Student: The target is a DUF4440 domain-containing protein from Microbacterium: MIDTITDVADRIRDAEIALLTSSVRQDARRLRELLHPDFTEIGRSGRMWTRADLLVDLVEEPTRATPDTDEWTFQPLGADAVLVTFRVIAGSRISRHSSIWDTTGDEPTLRFHQGTDLSDGTRP

The starting nanobody, numbered sequentially along its chain, is: QVQLQESGGGLVQPGGSLRLSCAASGFTFSIFDMSWVRQAPGEGREWVSTIFSENGRKYYADSVKGRFTIARDNVKNTLYLLMDSLKSDDTAVYYCARETSLYDLIGYWGQGTQVTVSS

Predicted structure:
């Protein structure tokens, strides 16, 4: 059994990419496994979303290609949480994301997320 | 169920104008960010423009800035794209898209409407 920081980071990266993947986003059971019960997200417009909101919204999404990701960083915040940053590249749309993953259970769960748009559009 | 229906595409000469419309139903339109994306033949989908629900801010790809205007009517649940000074490079299928929660991805889109700019 591998229990190094590298193994935890690999599991978190795989879980984050799973949450970007249509088959997982369309599957309420998988979402409940990957999202902490108290999960919240701040959308790029400032709107707050809860796990319950996501479970209602995502399940009927049309299937799409999983976007590319890069520039991953992983920073333990004590024993029980990891701060993650990375980029999502969806065509010409690029954004940078911050996530906090809870590592207290057998599998990591996403506790918080916020993204910032890096596209060449005008920001407010 | 989220439904998005685009209309208003067609054949237009270079320098011409079109107004695209998107009728939305099956969700509370006023609380979601909305976008236009387009796909030219043989290419991937290209983001064109976004309008935010919370503050009404509008964003444009560099390729359309100054020529296209995005707008929304939250009473009629309708998204618009006013396209001016059209160029042949604007030829594409245009999709109305709803932004989604979780990573701010484009999660829903319609069937699209064809815009063809040719002399």
């Amino acid at each position: 059994m591998i229990d190094t920081i590298t193994d935890v980071a690999d599991r978190i990266r795989d879980a984050e990419i799973a949450l970007l993947t249509s088959s997982v986003r369309q599957d309420a059971r998988r979402l409940r496994e990957l999202l902490h019960p108290d999960f919240t997200e701040i959308g790029r417009s400032g709107r707050m979303w809860t796990r319950a909101d996501l479970l209602v919204d995502l399940v009927e999404e049309p299937t799409r290609a999983t976007p590319d990701t890069d520039e991953w960083t992983f920073q333990p915040l004590g024993a029980d949480a990891v701060l993650v940053t990375f980029r999502v590249i969806a065509g010409s749309r690029i954004s940078r994301h911050s996530s906090i993953w809870d590592t207290t259970g057998d599998e990591p769960t996403l506790r918080f997320h916020q993204g910032t748009d890096l596209s060449d559009g005008t920001r407010p | 169920q989220v439904q998005l229906q685009e209309s208003g595409g067609g054949l237009v000469q270079p320098g011409g104008s079109l107004r695209l419309s998107c009728a939305a139903s099956g969700f509370t339109f006023s609380i979601f960010d909305m976008s236009w994306v387009r796909q030219a033949p043989g290419e991937g989908r290209e983001w064109v423009s976004t309008i935010f629900s919370e503050n009404g801010r509008k964003y444009y790809a560099d390729s359309v800035k100054g020529r296209f205007t995005i707008a929304r009517d939250n009473v009629k649940n309708t998204l618009y794209l006013l396209m001016d000074s059209l160029k042949s490079d604007d030829t594409a299928v245009y999709y109305c898209a709803r932004e989604t929660s979780l990573y701010d991805l484009i999660g829903y889109w319609g069937q699209g409407t064809q815009v063809t700019v040719s002399s």

Tutor: All the structures and binding effects we discuss are predicted, and none is measured.

Student: What does the first trial, Thr50Trp/Asp104Trp/Gly107Ile, do to the binder?

Tutor: Thr50 hydrogen-bonds to target Arg44. Asp104 rests against that arginine and bonds to its backbone, close to the like charge of target Glu41, while Gly107 only grazes the target. With these mutations the modelled interface deteriorates, so the starting design remains the parent, our running best. Trp50 meets target Arg123, Trp104 covers a patch including Arg44 and His97, and Ile107 reaches Arg93. The pose shifts, perhaps to accommodate the added bulk.

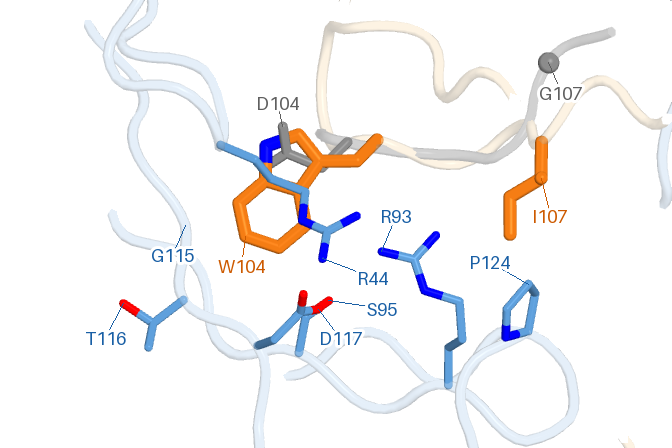
Asp104Trp and Gly107Ile near target Arg44 and Arg93, with old side chains gray, new ones orange and target residues blue. These views use one predicted model apiece and draw its polar contacts as dashes; the text counts only contacts that most of the models share.

Student: What about Glu99Asp/Leu102Tyr/Tyr108Arg, all in the binder's CDR3 loop?

Tutor: Glu99 forms salt bridges with target Arg44 and Arg93. Leu102 sits among target Leu19, Phe39, Leu54 and Leu58, and Tyr108 lies along Glu60, Glu61 and Pro62. The modelled interface deteriorates sharply, leaving no reliable pose. Tyrosine may be too large for the leucine's hydrophobic pocket, but any of the mutations could be responsible.

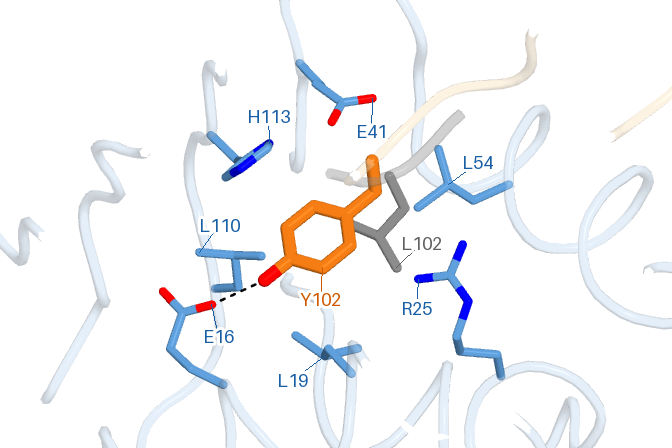
Leu102Tyr with target Leu19, Arg25, Glu41 and Leu54.

Student: How does Lys58Thr fare?

Tutor: Lys58, in CDR2, has no lasting contact with the target. The modelled interface is essentially unchanged, and the parent stays. Threonine makes no steady contact either, which probably explains the indifference.

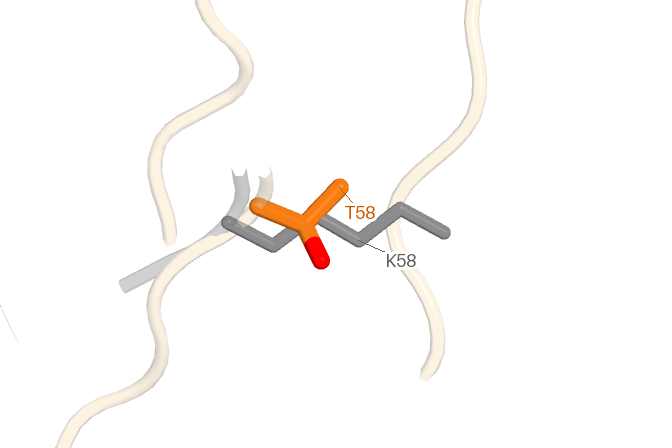
Lys58Thr, with no target residue near enough to draw.

Student: And Ser35Arg/Glu54Asp?

Tutor: Ser35 in CDR1 just brushes target Arg44, and Glu54 in CDR2 leans on target Arg47. Here the modelled interface deteriorates. Arg35 puts a positive charge beside Arg44, and the shorter Asp54 loses hold of Arg47. Either could outweigh the salt bridges that binder Asp104 gains with target Arg44 and Arg93.

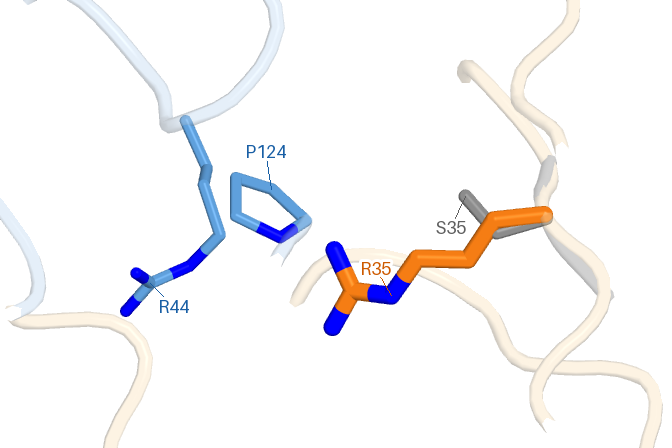
Ser35Arg near target Arg44 and Pro124, with the old binder superimposed on the new pose.

Student: What happens with Leu105Tyr?

Tutor: Leu105 in CDR3 nestles against target Leu20 and Arg64. The swap makes the modelled interface deteriorate. Tyrosine keeps both neighbors and also reaches target Pro67, so the contacts alone don't explain the loss. Touching more of the target need not mean fitting it better.

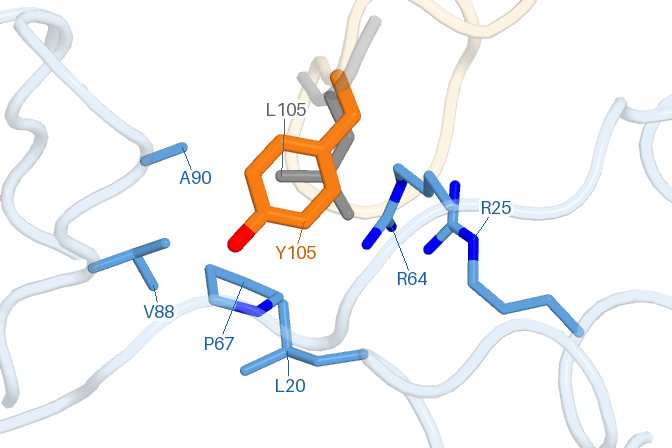
Leu105Tyr beside target Leu20, Arg64 and Pro67.

Student: Where does Phe52Gln/Glu99Gln/Leu102Glu lead?

Tutor: Phe52 in CDR2 touches target Arg44, Ser45 and Pro124, Glu99 pairs with Arg44 and Arg93, and Leu102 fills the hydrophobic pocket. The modelled interface deteriorates severely, and the binder cannot be placed with confidence. Burying a charge near target Glu41 is a plausible cause, though the lost ring and salt bridges may also matter.

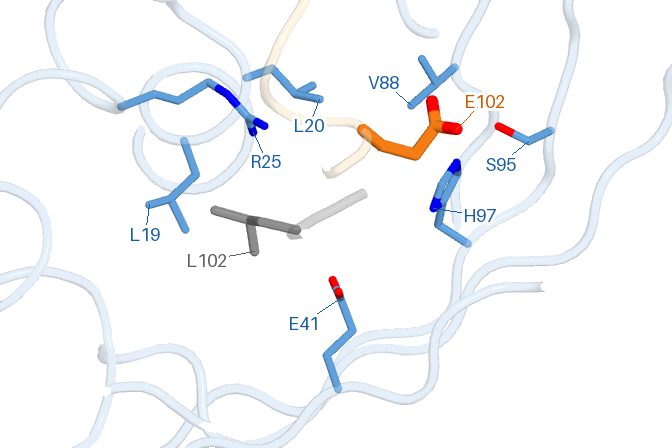
Leu102Glu overlaid on the parent's pose, near target Leu19, Arg25 and Glu41.

Student: What does Tyr108Phe do?

Tutor: Tyr108 hydrogen-bonds to the backbone of target Asp57 and Glu61, with its ring against Glu60, Glu61 and Pro62. The modelled interface holds about level, and the parent is kept. Phenylalanine gives up those hydrogen bonds but preserves the packing, suggesting that the ring matters more than the hydroxyl.

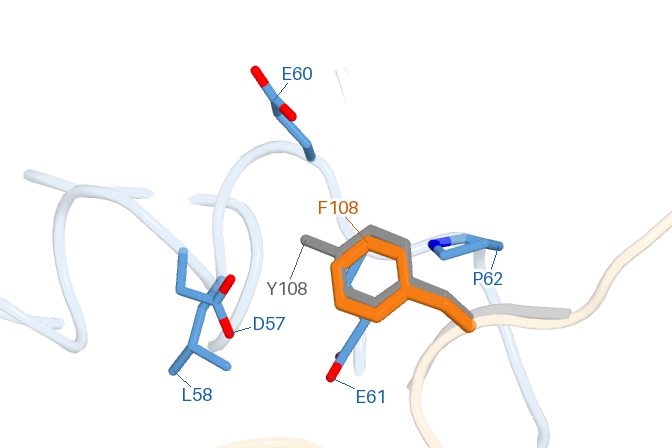
Tyr108Phe alongside target Asp57, Glu60, Glu61 and Pro62.

Student: And Tyr108Asp, at the same position?

Tutor: This removes the ring from target Glu60, Glu61 and Pro62. The modelled interface deteriorates greatly, with no trustworthy pose to inspect. Aspartate probably both forfeits the packing and brings a negative charge to an acidic stretch.

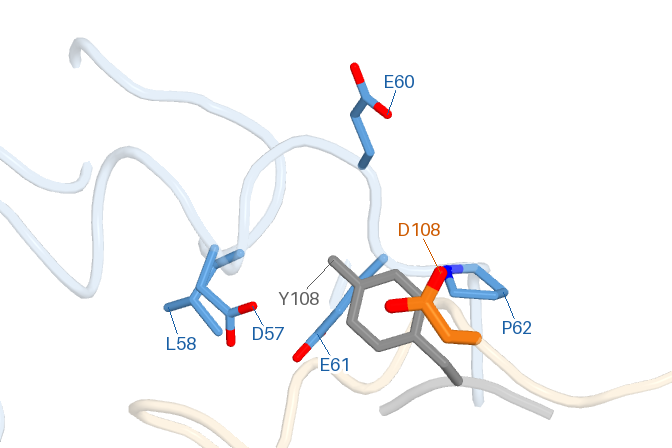
Tyr108Asp overlaid on the parent's pose, beside target Asp57, Glu60, Glu61 and Pro62.

Student: How about Ser101Pro?

Tutor: Ser101 in CDR3 touches target Trp49 and hydrogen-bonds to Asp57, while its backbone bonds to Arg25. The modelled interface improves greatly, and this variant becomes the parent. Proline loses the Asp57 bond, keeps the other contacts and adds target Leu54. Binder Ile31 also reaches Trp49. The nonpolar ring likely suits this hydrophobic patch, and it may steady the loop by restricting its backbone.

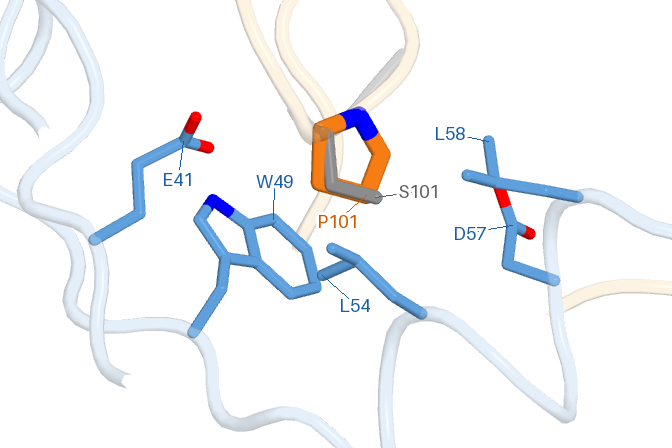
Ser101Pro near target Trp49, Leu54 and Asp57.

Student: With Pro101 in place, what comes of Phe52Ser/Tyr108Ile?

Tutor: Phe52 rests on target Arg44 and Ser45, and Tyr108 on the stretch from Glu60 to Pro62. The modelled interface deteriorates markedly. Ser52 hardly reaches Ser45, and Ile108 only skims Pro62. Lost packing is the likely cause, although the two mutations' shares can't be separated.

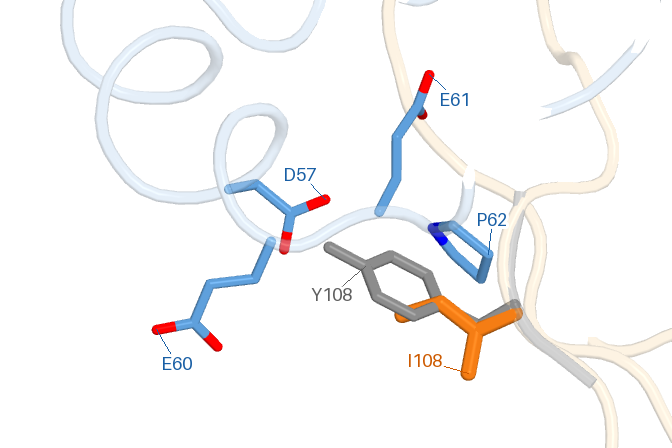
Tyr108Ile with target Glu60, Glu61 and Pro62.

Student: What is the result of Glu54Val/Lys58Thr/Glu99Tyr?

Tutor: In this parent, Glu54 touches target Ser45 and forms a salt bridge with Arg47, Lys58 has no steady partner, and Glu99 bridges to target Arg44 and Arg93. The modelled interface improves, and all three mutations carry forward. Val54 still lies against Ser45 and Arg47, Tyr99 both packs against and hydrogen-bonds to Arg44, and binder Ser53 gains a bond to Arg47. Thr58 stays out of contact and was neutral alone, so the gain probably comes from the others. Close packing may be worth more here than those salt bridges.

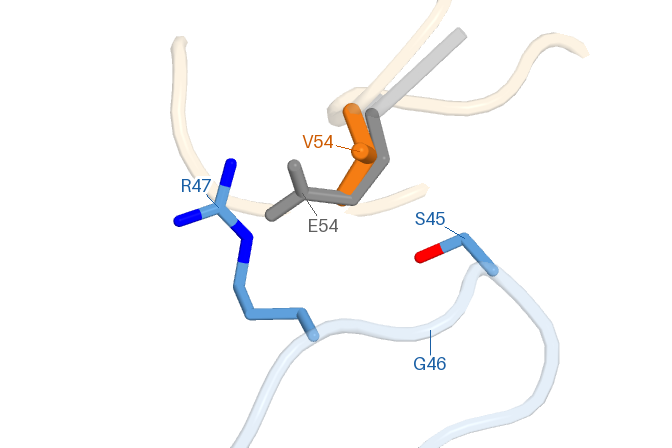
Glu54Val beside target Ser45, Gly46 and Arg47.

Student: What does Phe52Asp/Tyr99Asp/Thr100Ser do to that parent?

Tutor: Phe52 contacts target Arg44 and Ser45, Tyr99 holds Arg44, and Thr100 touches target Leu58. Overall the modelled interface is about the same, so the parent stands. Asp52 keeps the Ser45 contact, Asp99 forms salt bridges with Arg44 and Arg93, and Ser100 hydrogen-bonds to target Glu61. The mutations could each be neutral, or gains and losses could cancel.

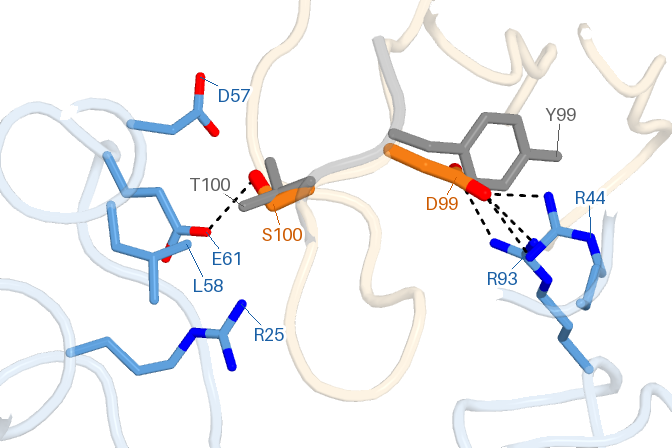
Thr100Ser and Tyr99Asp with target Arg44, Leu58, Glu61 and Arg93.

Student: And Asp33Asn/Arg98Asn?

Tutor: Asp33 in CDR1 hydrogen-bonds to target Ser45, and Arg98 in CDR3 makes a salt bridge with target Asp57. The modelled interface deteriorates steeply. Asn33 only brushes Arg44 and Ser45, Asn98 has no stable partner, and binder Ile31 and Ser53 lose their bonds to target Arg47. One or both of the original charges probably help anchor the loops.

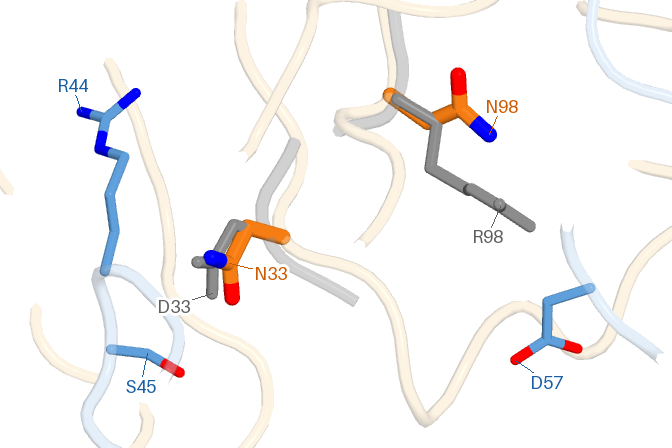
Asp33Asn and Arg98Asn near target Arg44, Ser45 and Asp57.

Student: How does Leu105Ile/Tyr108Arg compare?

Tutor: Leu105 leans on target Arg64, and Tyr108 still covers target Glu60 to Pro62. With this pair, the modelled interface deteriorates. Ile105 retains Arg64, while Arg108 stays against the glutamates but loses Pro62 and the bond to Glu61's backbone. A complementary charge may be a poor substitute for the ring, though the isoleucine could contribute too.

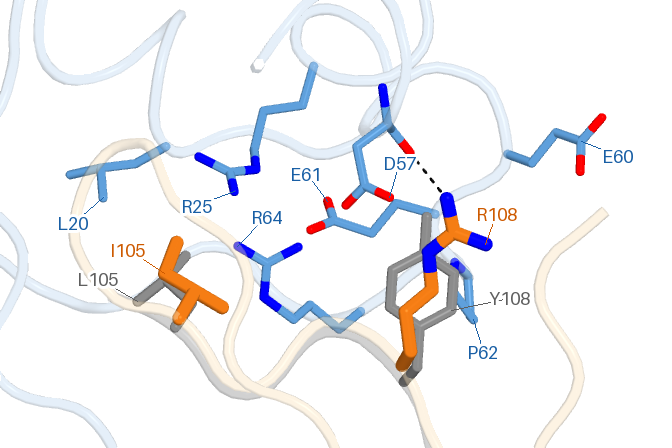
Tyr108Arg and Leu105Ile with target Glu60, Glu61, Pro62 and Arg64.

Student: What about Tyr99Asp by itself?

Tutor: Tyr99 lies against target Arg44 and hydrogen-bonds to it. The modelled interface deteriorates when it is replaced, even though aspartate forms salt bridges with target Arg44 and Arg93. Tyrosine's packing and hydrogen bond seem to serve this position better than charge pairing.

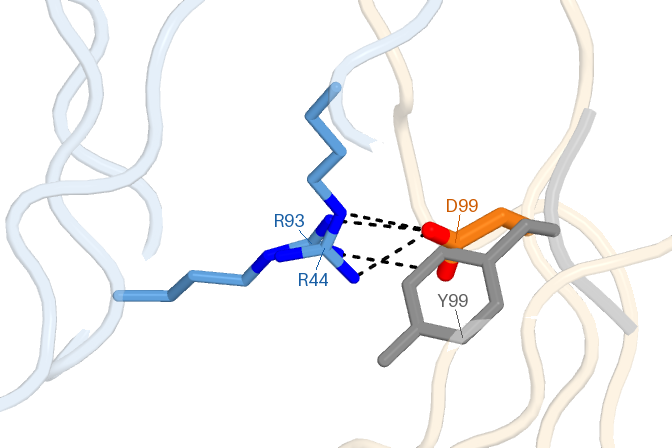
Tyr99Asp beside target Arg44 and Arg93.

Student: What happens with Asp104Ile?

Tutor: Asp104 sits near target Glu41, touches Gly43 and Arg44, and makes hydrogen bonds involving backbone with Arg44 and Arg93. The modelled interface deteriorates in this trial as well. Isoleucine removes the like-charge pairing and contacts target Arg44, His97 and Gly115 to Asp117, but loses those bonds. The polar contacts may outweigh the repulsion, which would also fit the earlier trial containing Asp104Trp.

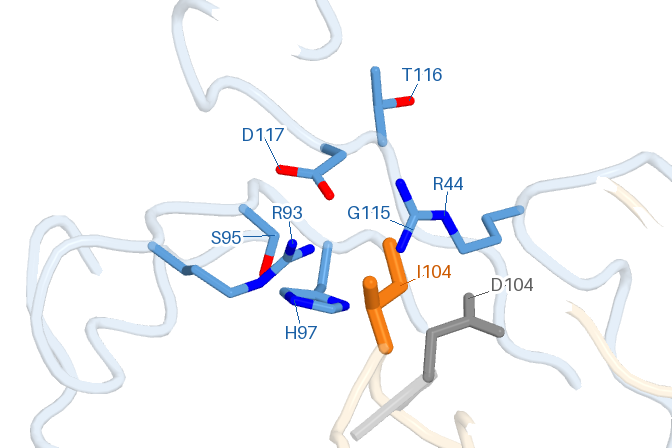
Asp104Ile among target Arg44, Arg93, His97 and Asp117.

Student: And Phe52Asp/Thr100Ser, with Tyr99 left in place?

Tutor: Phe52 rests against target Arg44 and Ser45, and Thr100 against target Leu58. The modelled interface improves, making this the parent. Binder Asp52 and Asp33 both gain salt bridges to Arg44, and Ser100 bonds to target Glu61. Binder Tyr99 now reaches target Arg93, and Pro101 picks up Leu58. Better charge pairing around Arg44 may help, but neither mutation is tested alone. When the same pair came with Tyr99Asp, losing the tyrosine apparently cancelled the benefit.

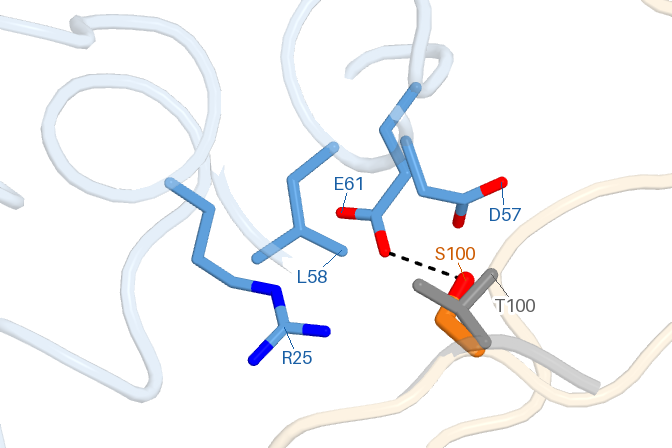
Thr100Ser near target Asp57, Leu58 and Glu61.

Student: Which design ranks best overall?

Tutor: That one, which carries Phe52Asp/Glu54Val/Lys58Thr/Glu99Tyr/Thr100Ser/Ser101Pro. Its modelled interface improves greatly on the starting design's and is predicted with confidence. Its sequence is: QVQLQESGGGLVQPGGSLRLSCAASGFTFSIFDMSWVRQAPGEGREWVSTIDSVNGRTYYADSVKGRFTIARDNVKNTLYLLMDSLKSDDTAVYYCARYSPLYDLIGYWGQGTQVTVSS

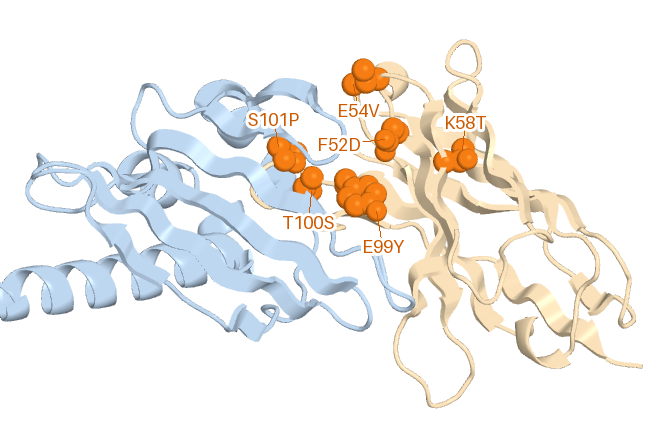
The final complex, with the target pale blue, the binder pale orange and side chains that differ from the start as orange spheres.

Student: So what does this target want from a binder?

Tutor: The predictions favor a CDR3 with a nonpolar center. Pro101, the clearest single gain, lies against target Trp49 and Leu54, and Leu102 fills the neighboring pocket. Binder Tyr103 contacts target Glu16, Leu19 and Leu20, though no trial varies it. The models prefer tyrosine to aspartate at binder position 99, and an aromatic ring at 108, where phenylalanine does about as well as tyrosine.

Around that center, they favor well-placed polar groups: binder Asp33 and Asp52 by target Arg44, Asp104 at that arginine's backbone, Arg98 opposite target Asp57, and Ser100 by target Glu61. Val54 appears to suit target Arg47. Apart from Asp104, the support for these comes from combined mutations.

The predictions argue against aspartate at binder position 108, isoleucine at 104 and tyrosine at 105. Less directly, they also disfavor charge or extra bulk at 102, other nonaromatic residues at 108, and a positive side chain next to target Arg44.